Researcher: The starting design is an antibody Fv with these chains: VH: QVQLVQSGAEVKKPGSSVKVSCKASGYTFISYSIHWVRQAPGQGLEWMGIIGIIKGKTYYNQRFKGRVTITADESTSTAYMELSSLRSEDTAVYYCARRGKLTYALAYWGQGTLVTVSS VL: DIVMTQTPLSLSVTPGQPASISCRSSQSLVDGGGHTYLHWYLQKPGQSPQLLIYKASNRASGVPDRFSGSGSGTDFTLKISRVEAEDVGVYYCMQERHSPYTFGQGTKLEIK

Its target is Arabidopsis ubiquitin-related modifier 1 homolog 2: MQFTLEFGGGLELLCDSVKIHKVNINLLNDSDILTMKDLLSWVRTNLIKERPEMFMKGDTVRPGVLVLVNDCDWELSGQLDTTLEDKDVIVFISTLHGG

Modelled complex:
């Protein structure tokens, strides 16, 4: 599956200051469902270069991170349980309080 | 210069349907979701639902379950809200709205469409 | 559904005097990072709603600094330090923490 991943609000600094990542994530089994939890695990391993605690807490995003799936808040589709589809656009934005 | 321009006022009979349009301009239409919010005369605001344009996925306020359908046409940069089985209580101004790029709150609103349901 | 309760429902204010509007939610609107999914809108007579304050305390572009928002958890306040004639309208708080998104009942501000 192909995805477009966008990082904002300073989160791009954790990924070598690259805001937009077009990535391919291949399922080992075609019957497997790719969820947001799976995507976050992949992002932690493959894109986050430093200070992962500024992006994630446990297996989810840090609470100050906004997550949009095709410009809809991920809460609407089930947060970690959101089923992802080919060419989905996922946005992660740190909502700033300054500094 | 983000603009959301809605279709004109409508008068409908109970039991019928209405379809309100919202034409977007001044930005890349597929990059932003469109929300629909209504306001009965002299009343407050009520969120109806949202469409993510890229995949056409919709999420509705359950109060309207089964009666509201939100769609979009990428080729015309237009979102639509259809409300079926109209009742007199559905008399309201219907707004489309888009989030602000930096605020992540509803920063851009259409001018509103008055729908009057009367016999 | 998160119920948003505004008080007062109506205000009559002398020009130049302060105004304060309270908004309470039935559930917390604050995440563990301190971010708040509470926004304030003004609907001037005959107009669409306009965004005043986002994320509890941030002024939207073009909003005068006499408007301020504060609060956390379930209690939020919009303050106008010196009310002007152009501030007339109905003020709404809105939560975007949990679907369905919900608004307060509105607070009508008038000049006396």

How does it sit?

Modeller: All structures and binding effects here are computed predictions, not laboratory measurements. Numbering is sequential along each chain; H: and L: mark the antibody's heavy and light chains, and target residues have no prefix.

H:S33 and H:R99 engage D71, while H:K55 and H:K57 reach an acidic loop around E85. H:I50 and H:Y59 cover C72 and L76, and H:Y104 rests on hydrophobic strand residues. L:H35 meets T95 and H97.

Researcher: What do H:S31K, H:G52R and H:Y59E do together?

Modeller: H:S31 grazes D71, H:G52 grazes N70 and C72, and H:Y59 lies against C72, L76 and S77. The design is far inferior to the start by the score, with no reliable pose. Arginine may crowd the glycine's space, and glutamate may suit the nonpolar patch poorly.

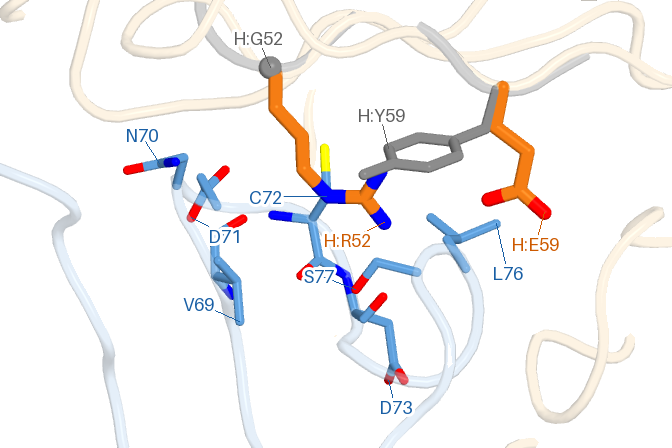
H:Y59E and H:G52R overlaid on the earlier pose near N70, C72 and L76, with old side chains gray, new ones orange and target residues blue. Throughout, dashed lines are the polar contacts of just the one model drawn; only those that persist from model to model count as bonds in the text.

Researcher: What about L:S99K alone?

Modeller: The serine's backbone hydrogen-bonds to E75. The modelled interface deteriorates sharply, and placement becomes uncertain. Lysine's bulk may disturb that backbone contact despite the complementary charge.

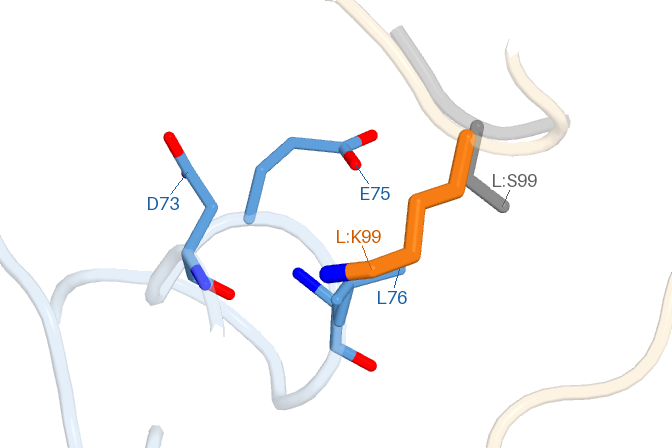
L:S99K overlaid on the earlier pose near D73, E75 and L76.

Researcher: And H:S31K with H:Y59L and H:R99E?

Modeller: H:S31 skims D71, H:Y59 covers the L76 patch, and H:R99 salt-bridges D71. This design is far inferior by the score and lacks a dependable pose. Glutamate probably repels D71, though the substitutions aren't separated.

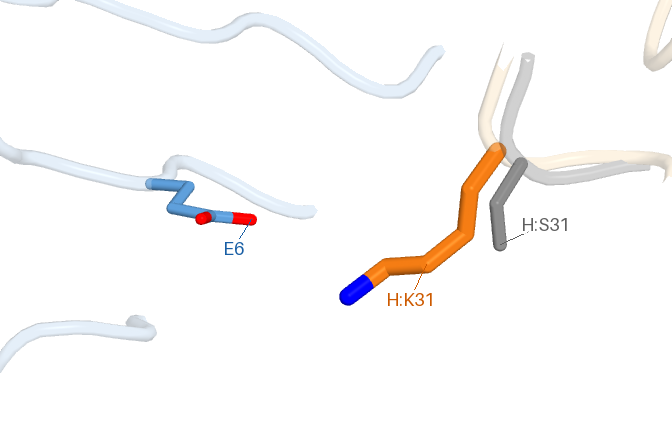
H:S31K overlaid on the earlier pose, with E6.

Researcher: How about H:S33I, H:I51W and L:G33N?

Modeller: H:S33 hydrogen-bonds to D71, H:I51 brushes C72, and L:G33 brushes P63, G64 and H97. The modelled interface deteriorates greatly, leaving no trustworthy arrangement. Losing the serine hydroxyl could matter, as could any of the added bulk.

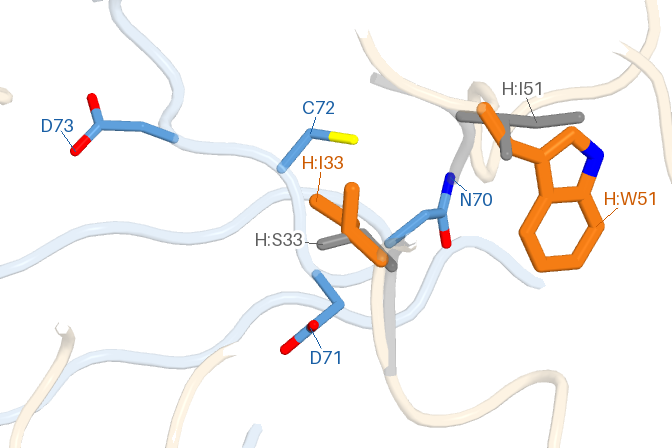
H:S33I and H:I51W overlaid on the earlier pose near D71 and C72.

Researcher: What does L:D31S do?

Modeller: The aspartate rests against P63. By the score, serine is far inferior, and the pose is unresolved. That modest contact doesn't explain so large an effect.

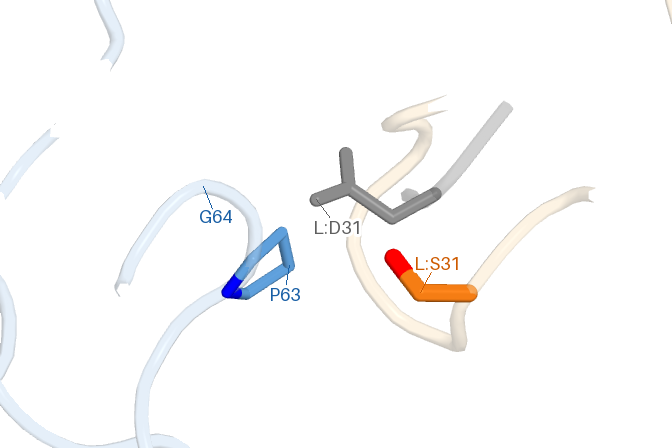
L:D31S beside P63 and G64.

Researcher: And next door, L:G32L?

Modeller: The glycine only skims P63. The modelled interface deteriorates severely, without a clear placement. This CDR-L1 position may need glycine's small size or flexibility.

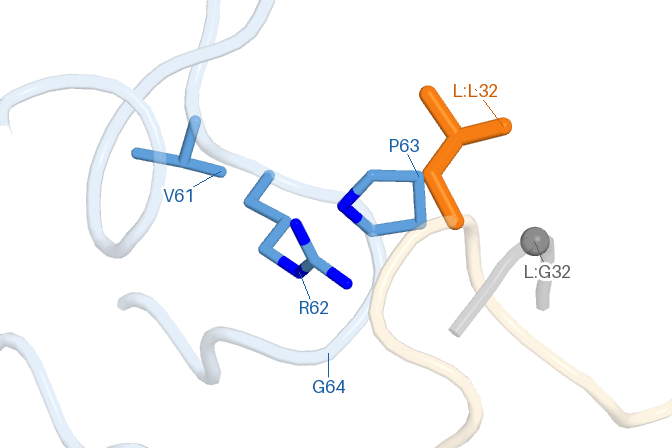
L:G32L overlaid on the earlier pose near R62 and P63.

Researcher: What about H:Y104L, L:Y37K and L:R97Q?

Modeller: H:Y104 lies on L66, L68 and I93, L:Y37 has no consistent contact, and L:R97 grazes E75. The modelled interface improves greatly, and all three substitutions enter the running best. H:L104 contacts L66, L68 and D73, L:K37 salt-bridges D73, and L:Q97 still grazes E75.

Elsewhere, H:L102 reaches I93, H:K55 reaches N70, H:R99 shifts its packing from D71 to L68, and L:H35 stops packing against T95. The new charge pair and a closer fit around leucine plausibly help, but neither is isolated.

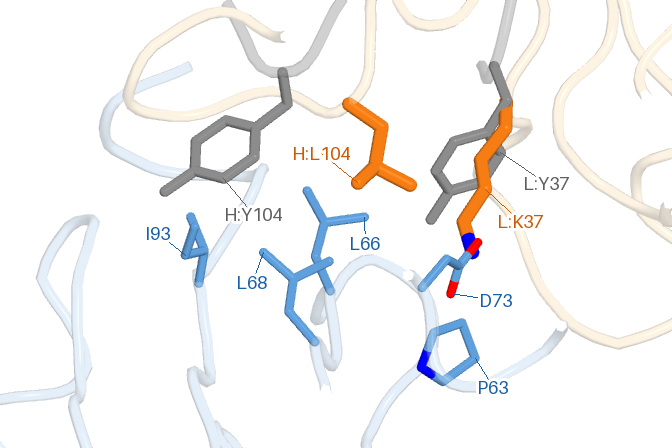
H:Y104L and L:Y37K near L66, L68, D73 and I93.

Researcher: From there, what do H:S31D, H:L104Y and L:S99G do?

Modeller: H:S31 brushes D71, H:L104 contacts L66, L68 and D73, and L:S99 bonds to E75. The design is far inferior to the running best by the score. Glycine keeps the backbone bond, aspartate brushes D71, and tyrosine meets L66 and I93. H:K57 replaces H:K55 in pairing with E85, and some packing against N70 and D88 is lost. Repulsion from D71 or tyrosine's bulk may contribute.

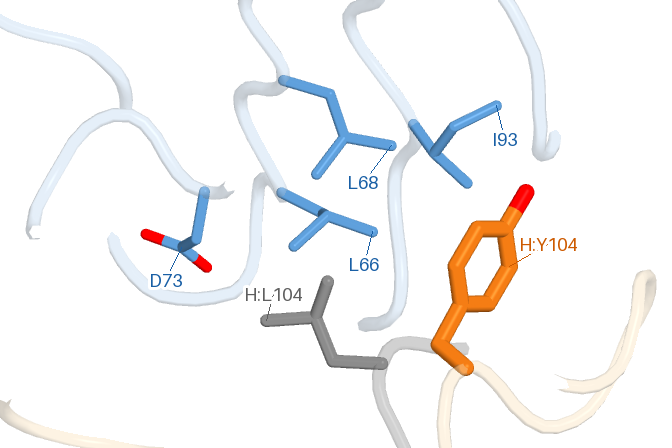
H:L104Y among L66, L68, D73 and I93.

Researcher: And H:Y59V, H:R99F and L:Q97Y?

Modeller: H:Y59 covers the L76 patch, H:R99 touches L68 and pairs with D71, and L:Q97 skims E75. The modelled interface deteriorates heavily, and no credible pose emerges. Removing the charge and shrinking the tyrosine are both plausible causes.

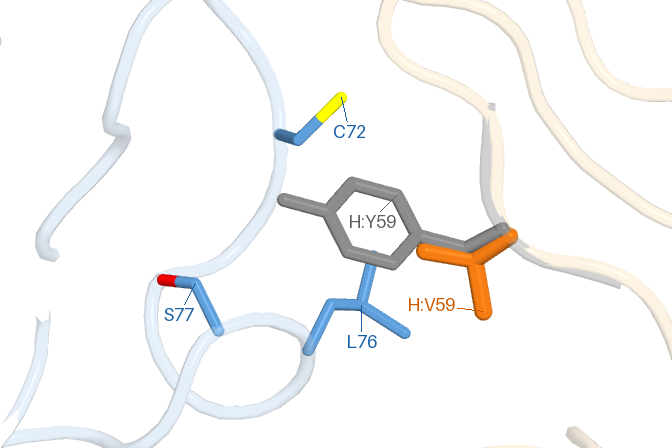
H:Y59V overlaid on the earlier pose near C72, L76 and S77.

Researcher: How do H:S33D, H:K55G and H:L102D fare?

Modeller: H:S33 bonds to D71, H:K55 salt-bridges E85 and D88, and H:L102 lies against I93. The result is far inferior by the score, with uncertain placement. Each substitution makes the binder more negative, probably a mismatch for this acidic surface.

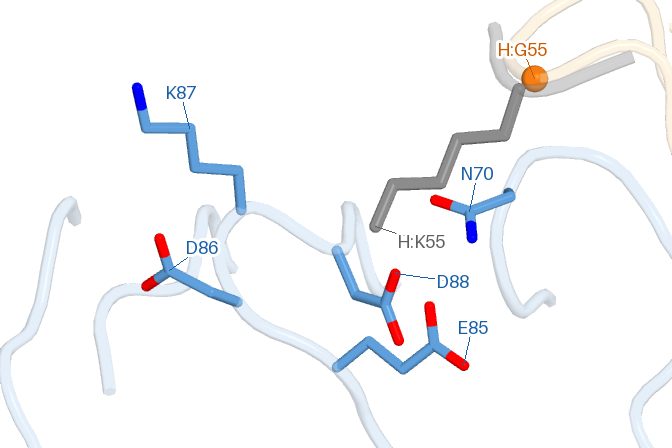
H:K55G near E85, D86 and D88.

Researcher: What about H:K55L by itself?

Modeller: Besides its salt bridges, the lysine hydrogen-bonds to the D86 backbone and lies along N70 and D88. With leucine, the modelled interface deteriorates drastically and has no reliable pose. A hydrophobic side chain apparently cannot replace those polar interactions.

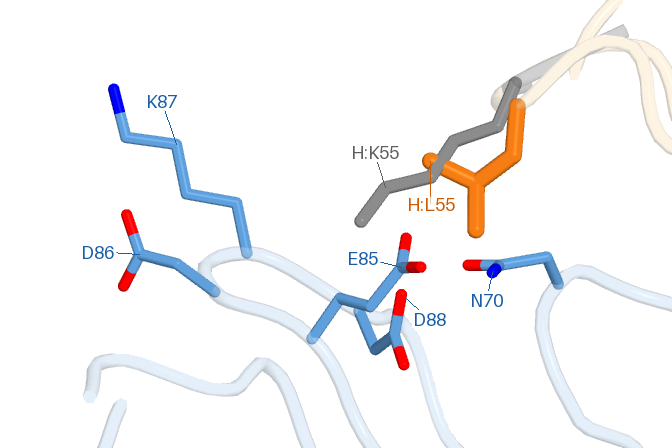
H:K55L overlaid on the earlier pose near N70, E85 and D88.

Researcher: And H:S31E, H:I51E and H:L102F?

Modeller: H:S31 and H:I51 brush D71 and C72 respectively, while H:L102 rests on I93. By the score, this design is far inferior. The glutamates remain marginal contacts, and phenylalanine only grazes I93. H:K55 cedes E85 to H:K57 and loses its D88 packing. Added negative charge and a looser fit may both count.

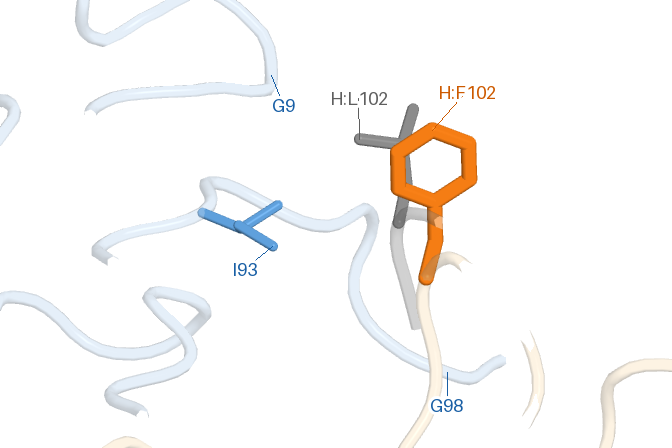
H:L102F near G9, I93 and G98.

Researcher: What does H:I50Y do?

Modeller: The isoleucine sits against C72 and L76. The modelled interface deteriorates steeply, leaving the pose in doubt. There is probably too little room for a ring.

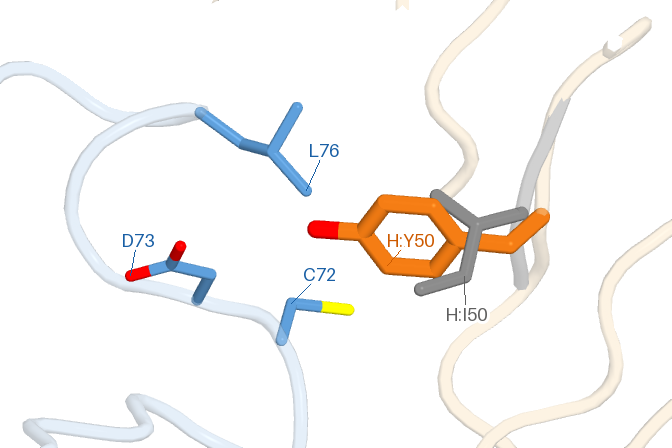
H:I50Y overlaid on the earlier pose near C72 and L76.

Researcher: What about L:K55L, in the light chain?

Modeller: This CDR-L2 lysine lies against T95 and hydrogen-bonds to its backbone and side chain. The design is superior by the score and becomes the running best. Leucine keeps the packing without the bonds. Those bonds may not repay the cost of partly burying a charge beside neutral threonine.

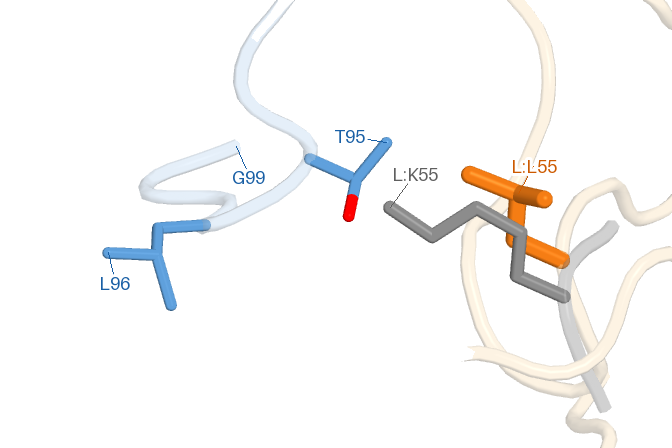
L:K55L near T95, L96 and G99.

Researcher: On that background, what do H:S31N, H:I54R and L:K37Y do?

Modeller: H:S31 skims D71, H:I54 contacts N70 and V89, and L:K37 pairs with D73. The modelled interface deteriorates greatly. Asparagine still skims D71, while tyrosine loses the D73 bridge and merely brushes L66. H:R54 keeps V89 and salt-bridges D71, but H:R99 loses its own bridge there and H:S33 loses hydrogen bonds. The new arginine may displace D71's existing partners, compounding the loss at D73.

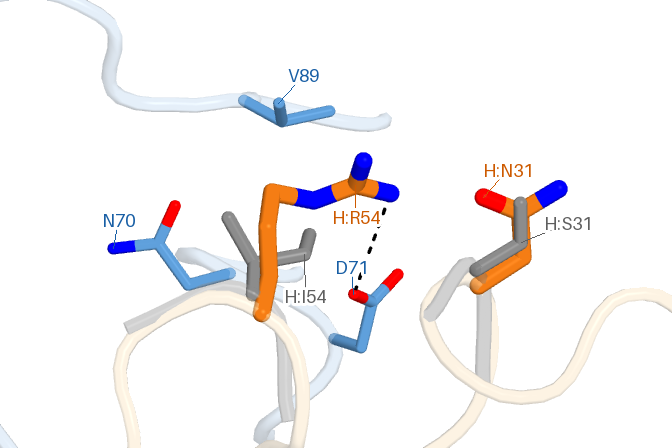
H:I54R and H:S31N near N70, D71 and V89.

Researcher: How about H:I50W, H:K55N and H:R99K?

Modeller: H:I50 contacts C72 and L76, H:K55 bridges E85 and D88, and H:R99 bridges D71. This combination is far inferior by the score, with no convincing placement. Crowding at H:50 and lost charge at H:55 would match the single substitutions; whether lysine can serve at H:99 remains open.

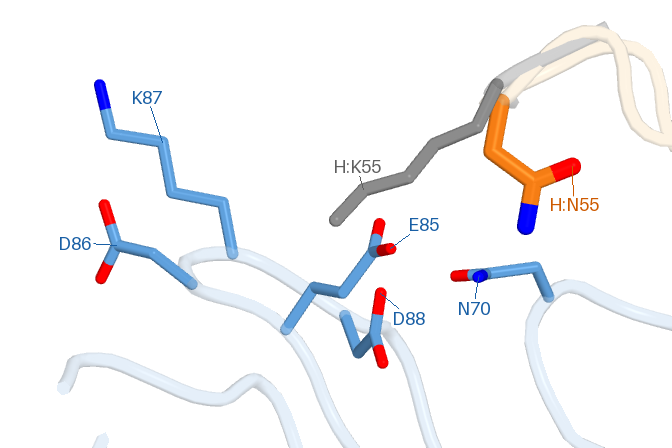
H:K55N overlaid on the earlier pose near E85, D86 and D88.

Researcher: And L:Y101N?

Modeller: The tyrosine lightly touches D73 and L76. The design is inferior by the score. Asparagine makes no lasting contact, although H:L102 gains one with G99. The ring may fill space or support neighbouring loops.

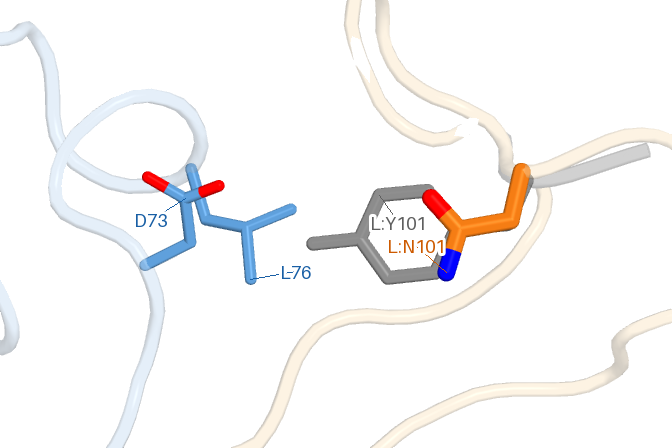
L:Y101N near D73 and L76.

Researcher: What does L:H98R do?

Modeller: The histidine grazes E75. The design is about level by the score, so the running best stands. Arginine also just grazes E75, forming no salt bridge, and a hydrogen bond gained between L:H35 and T95 brings no evident benefit.

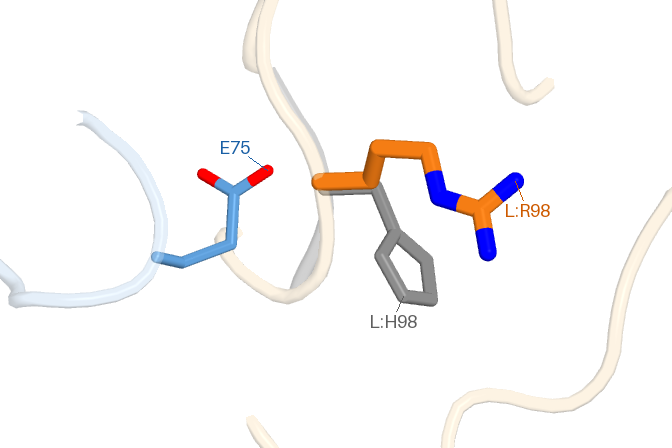
L:H98R beside E75.

Researcher: Which design is best overall?

Modeller: The one carrying H:Y104L, L:Y37K, L:R97Q and L:K55L. It is far superior to the start by the score, with a confidently predicted interface: VH: QVQLVQSGAEVKKPGSSVKVSCKASGYTFISYSIHWVRQAPGQGLEWMGIIGIIKGKTYYNQRFKGRVTITADESTSTAYMELSSLRSEDTAVYYCARRGKLTLALAYWGQGTLVTVSS VL: DIVMTQTPLSLSVTPGQPASISCRSSQSLVDGGGHTKLHWYLQKPGQSPQLLIYLASNRASGVPDRFSGSGSGTDFTLKISRVEAEDVGVYYCMQEQHSPYTFGQGTKLEIK

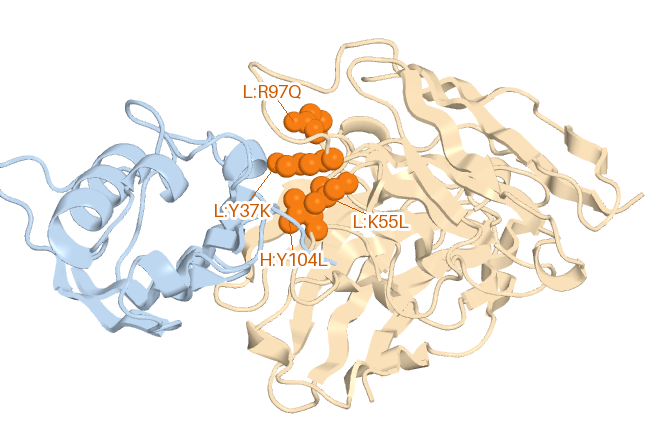
The final complex, with the target pale blue, the binder pale orange and the substituted side chains as orange spheres.

Researcher: What does this target want from a binder?

Modeller: The predictions favor positive charges placed precisely against its acids: lysine at H:55 for E85 and D88, arginine at H:99 for D71, and lysine at L:37 for D73. They favor small residues at the close hydrogen bonds, H:S33 to D71 and L:S99 to E75.

Moderately sized aliphatic side chains supply much of the packing: H:I50 on C72 and L76, alongside aromatic H:Y59; H:I54 on V89; H:L102 on I93; H:L104 on L66 and L68; and L:L55 on T95. Single substitutions support the choices at H:50, H:55, L:55 and L:99, while the others rest on contacts and combined changes.

The predictions also favor keeping L:D31, L:G32 and L:Y101, however modest their contacts look. They argue against adding acids opposite this acidic face, enlarging closely fitted residues, and introducing positive charges that disturb an acid's existing partners.